# Recognition of YrdB by a nanobody

A tyrosine on a helix of YrdB, an uncharacterized *Escherichia coli* protein, was the landmark of this binding site: the framework of the starting nanobody closed around it. The site also included a helix rich in acidic residues and a loop near the target's C-terminus. Every structure and binding effect described here was predicted by computation, not measured.

Target sequence: MNQAIQFPDREEWDENKKCVCFPALVNGMQLTCAISGESLAYRFTGDTPEQWLASFRQHRWDLEEEAENLIQEQSEDDQGWVWLP

Starting nanobody, numbered sequentially: EVQLLESGGGEVQPGGSLRLSCAASGFTFSDSYMSWYRQAPGKQREWVSVISTKGRTYYAESVKGRFTISRDNAKNTLYLQMSSLRAEDTAVYYCAKVEFGGSGPPSYYWGQGTLVTVKP

The binder's Tyr37, Arg45, Trp47 and Trp110 surrounded that tyrosine, target Tyr42. The CDR1 and CDR2 loops faced the acidic helix, while CDR3 lay against target Asp78, Trp83 and Pro85. Each design was compared with the parent sequence, meaning the best one so far. All replacements were in the binder.

## F100Y

Predicted binding was essentially unchanged by F100Y. In CDR3, Phe100 had rested against target Trp83 and Pro85. Tyrosine stayed against Trp83 and hydrogen-bonded to its backbone but lost Pro85, apparently an even trade. The parent sequence kept phenylalanine.

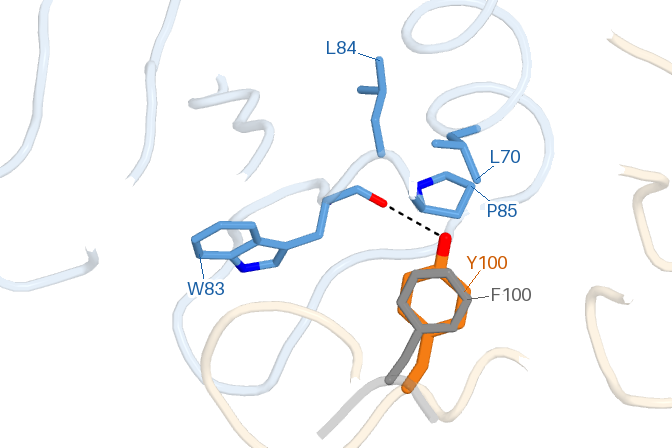
F100Y is shown near target Trp83 and Pro85, with the old side chain gray, the new one orange and target residues blue. Each close-up shows one of several predicted models, with close polar atoms joined by dashes; some don't hold up in repeat predictions, and the text doesn't count them.

## K54L + Y58F

The predicted effect of K54L + Y58F, both in CDR2, was positive. Leu54 lay against target Glu73, as lysine had. Tyr58 had touched target Glu66 and hydrogen-bonded to Asn69; without the hydroxyl, Phe58 lay across Glu65, Glu66 and Asn69. Even polar side chains offer carbon surfaces on which a ring can rest.

Nearby, binder Tyr33 gained a hydrogen bond to target Asn69, and target Glu73 exchanged its salt bridge with binder Arg56 for hydrogen bonds with binder Ser52 and Thr53. Neither replacement could be credited alone, and both were carried forward.

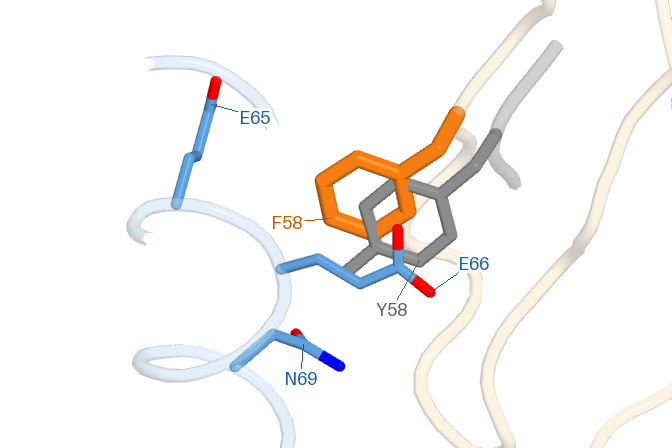
Y58F is shown beside target Glu65, Glu66 and Asn69.

## L54R

With L54R, predicted binding was stronger, and arginine entered the parent sequence. Both side chains leaned on target Glu73 and no salt bridge appeared, so the contacts did not explain the gain. A positive charge near the acidic helix may have supplied longer-range attraction.

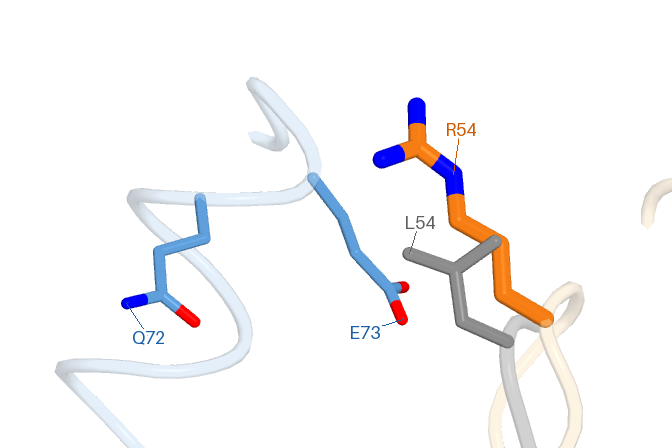
L54R is shown beside target Gln72 and Glu73.

## F29I + Y108D

F29I + Y108D had a strongly negative predicted effect and was dropped. Phe29 in CDR1 had made no consistent target contact, and Tyr108 in CDR3 had only grazed target Glu38, Ser39, Tyr42 and Pro85. The altered nanobody could not be placed reliably on YrdB. Isoleucine may have disturbed the fold of CDR1, or aspartate may have been repelled by target Glu38.

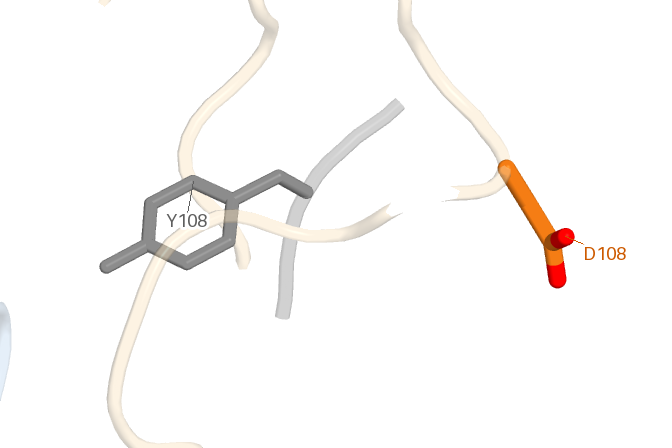
Y108D is shown with the old binder laid onto the new pose and no target residue close enough to draw.

## G102M + G104Y

Predicted binding was far weaker after G102M + G104Y, so both CDR3 glycines stayed. Gly102 had formed a backbone-to-backbone hydrogen bond with target Asp78, and the backbone of Gly104 had bonded to target Asp77 and Trp83. The new design had no dependable binding arrangement. Glycine allows close approaches and unusual bends, which either larger residue might have prevented.

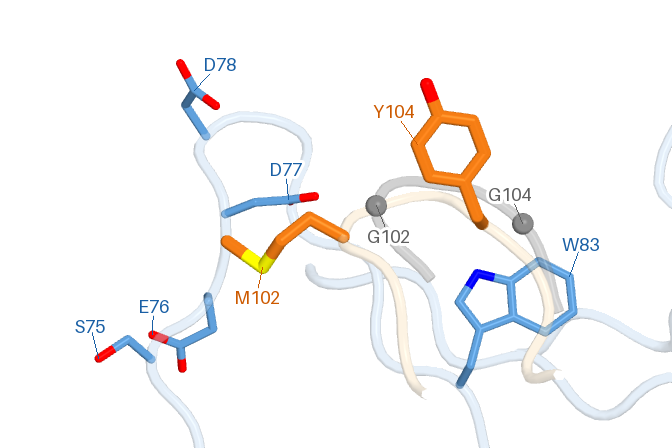
G102M + G104Y is shown near target Asp77, Asp78 and Trp83.

## F58K + Y108V

F58K + Y108V was expected to hurt binding greatly and was set aside. Lys58 formed salt bridges with target Asp62 and Glu65 in place of the ring's broad contact with the helix. Val108 made no lasting contact, and binder Tyr33 lost its hydrogen bonds to target Asn69 and Glu73, although binder Arg54 and Arg56 gained others. Charge pairing seemed unable to offset the losses, though the two replacements could not be judged separately.

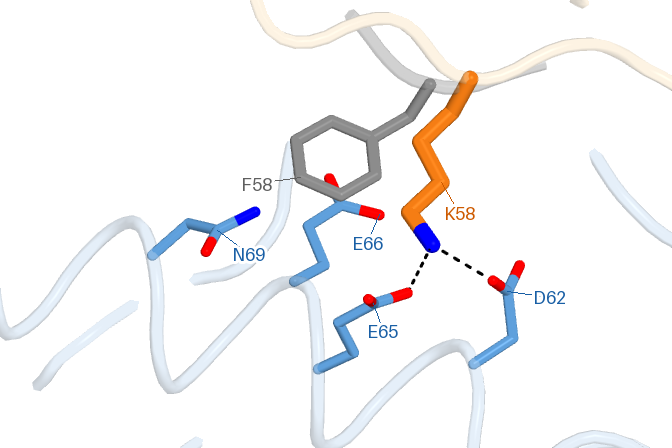
F58K is shown with target Asp62, Glu65, Glu66 and Asn69.

## R54K + F58H

The predicted effect of R54K + F58H was negative, and the parent sequence stood. Lys54 kept contact with target Glu73. His58 touched target Glu65 and Glu66 and hydrogen-bonded to Asn69, while binder Tyr33 lost its own bond to that asparagine. This resembled the starting arrangement and hinted that a polar ring competed with Tyr33, although losing Arg54 could also have mattered.

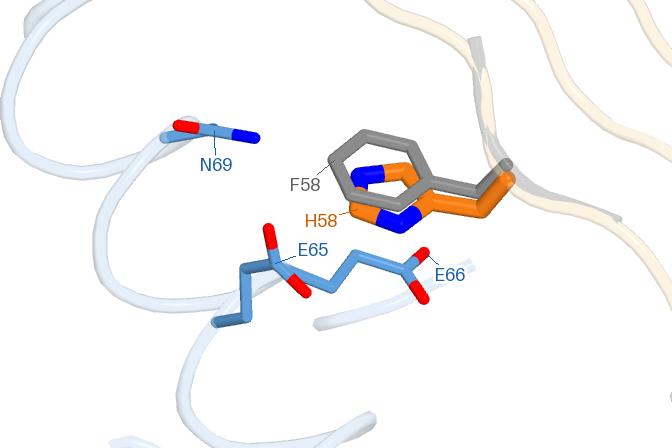
F58H is shown against target Glu65, Glu66 and Asn69.

## G104F

G104F alone made predicted binding much weaker and was discarded. The glycine's backbone hydrogen bonds to target Asp77 and Trp83 disappeared, and phenylalanine merely brushed Trp83. Binder Gly102 also lost its bond to target Asp78, and new contacts elsewhere did not compensate. A bulky ring probably pushed CDR3 away from the target loop, which could also account for the result with G102M + G104Y.

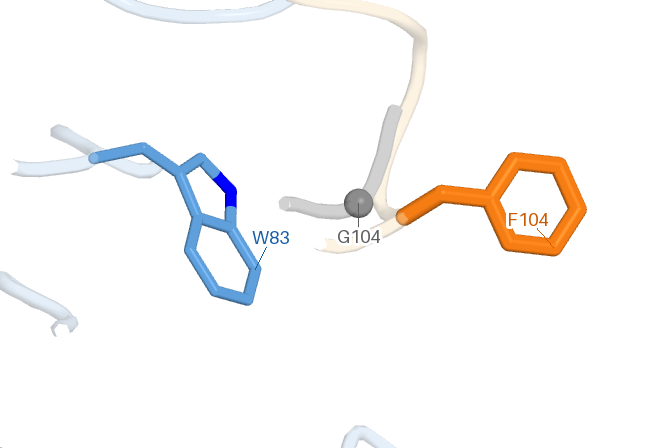
G104F is shown next to target Trp83.

## T53P + V98L

Predicted binding was weaker with T53P + V98L, and neither was retained. Pro53 in CDR2 skimmed target Glu73 as threonine had, and Leu98 in CDR3 met target Pro85 as valine had. CDR3 gained contacts with target Lys17, Ser36 and Ser39, but binder Phe100 left target Pro85 and binder Gly104 lost its bond to target Asp77. The larger leucine may have shifted CDR3, or proline may have strained CDR2.

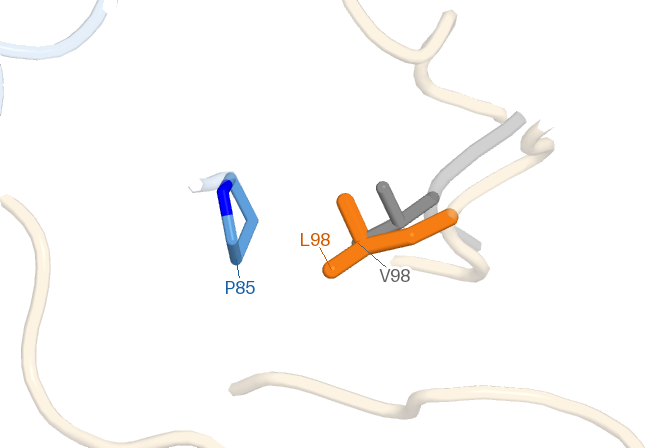
V98L is shown beside target Pro85.

## Y33L + Y108W

The predicted effect of Y33L + Y108W was roughly neutral, leaving the parent sequence in place. Tyr33 in CDR1 had touched target Leu70 and hydrogen-bonded to Asn69 and Glu73; leucine contacted target Pro85 instead. Trp108 settled against target Glu38 and Tyr42, which tyrosine had only grazed. A gain at one position may have balanced a loss at the other.

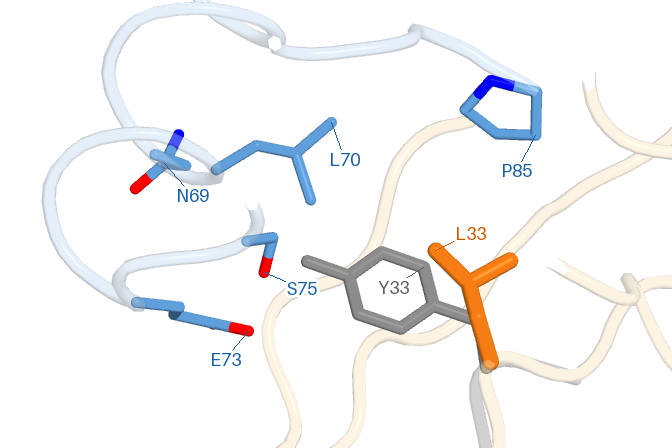
Y33L is shown among target Asn69, Leu70, Glu73 and Pro85.

## G102R

G102R was expected to help binding and was carried forward. Arginine preserved the backbone hydrogen bond to target Asp78, so that interaction did not require glycine. No new side-chain contact accounted for the improvement, although attraction to the acidic target loop around Asp77 and Asp78 was plausible.

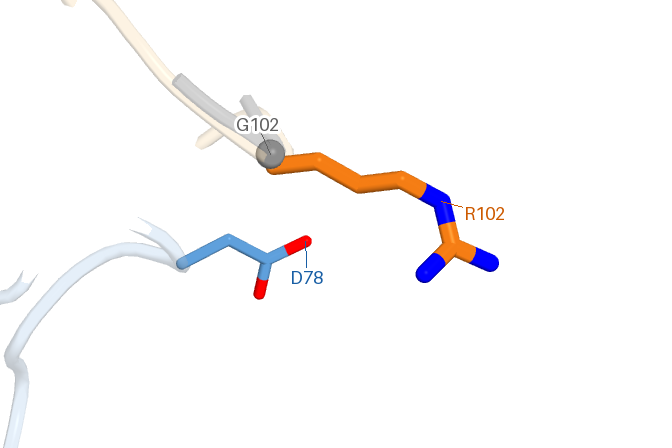
G102R is shown with target Asp78.

## F100Y in the Arg102 background

On the updated parent sequence, F100Y again left predicted binding about the same and was not adopted. The ring gave up target Pro85 for contact with Trp83 and a hydrogen bond to its backbone. An added hydrogen bond often gains little, because both partners must first shed water.

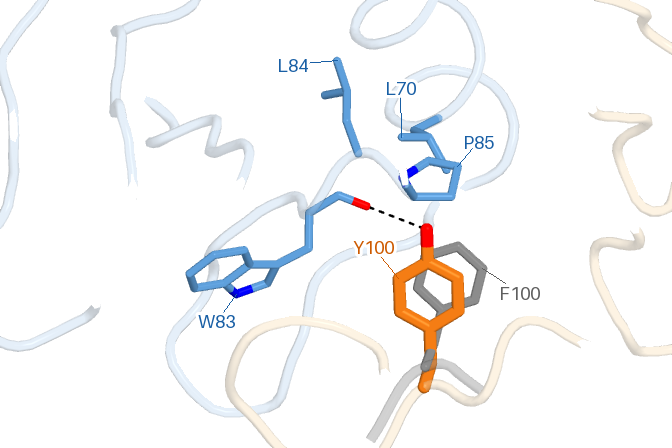
F100Y is shown near target Leu70, Trp83, Leu84 and Pro85.

## S52K

S52K had a large negative predicted effect, and serine was kept. Ser52 in CDR2 had hydrogen-bonded to target Glu73. Lysine formed a salt bridge with that glutamate, bonded to target Asn69 and touched Leu70. However, binder Tyr33 lost its hydrogen bonds to target Asn69 and Glu73, and binder Arg54 lost contact with Glu73. The long side chain apparently made its contacts at its neighbours' expense.

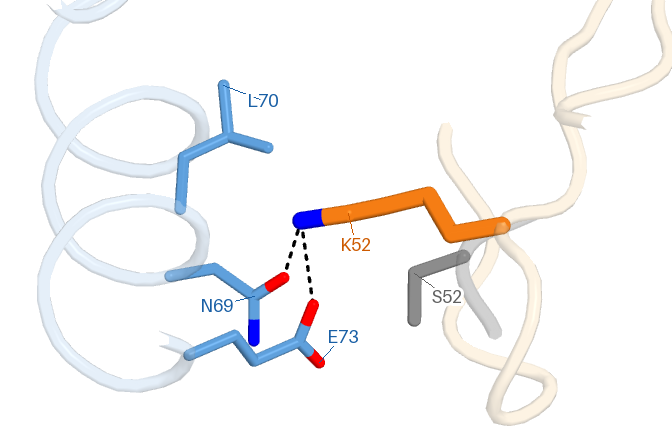
S52K is shown beside target Asn69, Leu70 and Glu73.

## F58L

Predicted binding became far weaker with F58L, which was not kept. Phenylalanine had spanned target Glu65, Glu66 and Asn69, whereas leucine reached only Glu66. Binder Tyr33 lost its bond to target Asn69, and binder Arg56 traded a salt bridge with target Glu65 for hydrogen bonds to Asn69 and Gln72. Hydrophobicity alone seemed insufficient without the broad, flat ring.

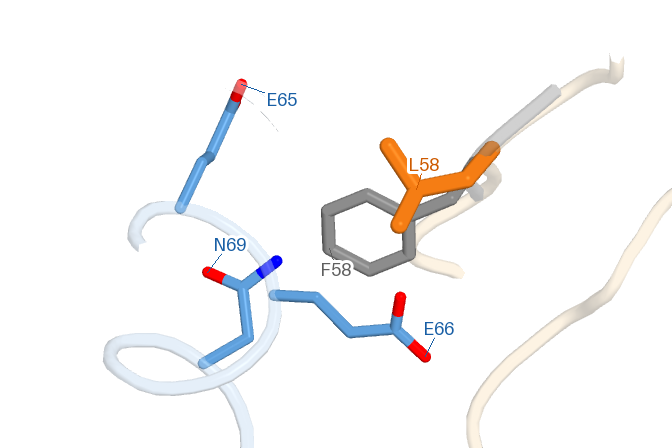
F58L is shown facing target Glu65, Glu66 and Asn69.

## The final design: K54R + Y58F + G102R

The best design overall carried K54R + Y58F + G102R. Its predicted binding was far stronger than that of the starting nanobody, and its interface was modelled with confidence.

Final sequence: EVQLLESGGGEVQPGGSLRLSCAASGFTFSDSYMSWYRQAPGKQREWVSVISTRGRTFYAESVKGRFTISRDNAKNTLYLQMSSLRAEDTAVYYCAKVEFGRSGPPSYYWGQGTLVTVKP

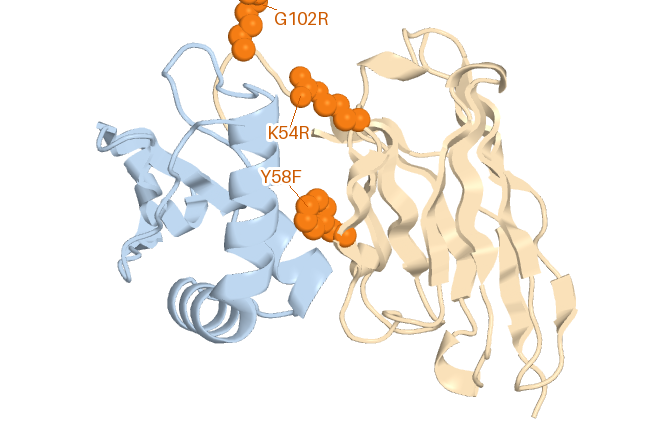
The final complex is shown with the target pale blue, the binder pale orange and the side chains from K54R + Y58F + G102R as orange spheres.

## What the predictions favored

Binder Tyr37, Arg45, Trp47 and Trp110 still formed a largely aromatic cradle for target Tyr42, though none was varied. Along the acidic helix, the predictions favored a nonpolar aromatic ring at binder position 58, arginine at 54 and the small, hydrogen-bonding serine at 52. Binder Tyr33 shared this network, but its loss was tolerated alongside Y108W.

Against the target's C-terminal loop, they favored glycine at binder position 104 and arginine at 102, with backbone hydrogen bonds intact. Binder Val98, Pro105 and Pro106 supplied nonpolar contact with target Pro85 and Trp83, and position 100 accepted phenylalanine or tyrosine.

The clearest replacements to avoid were a bulky ring at 104, lysine at 52 and leucine at 58. Positive charge was predicted to help where it left existing contacts intact, whereas designs in which it displaced them were disfavored, even with new salt bridges.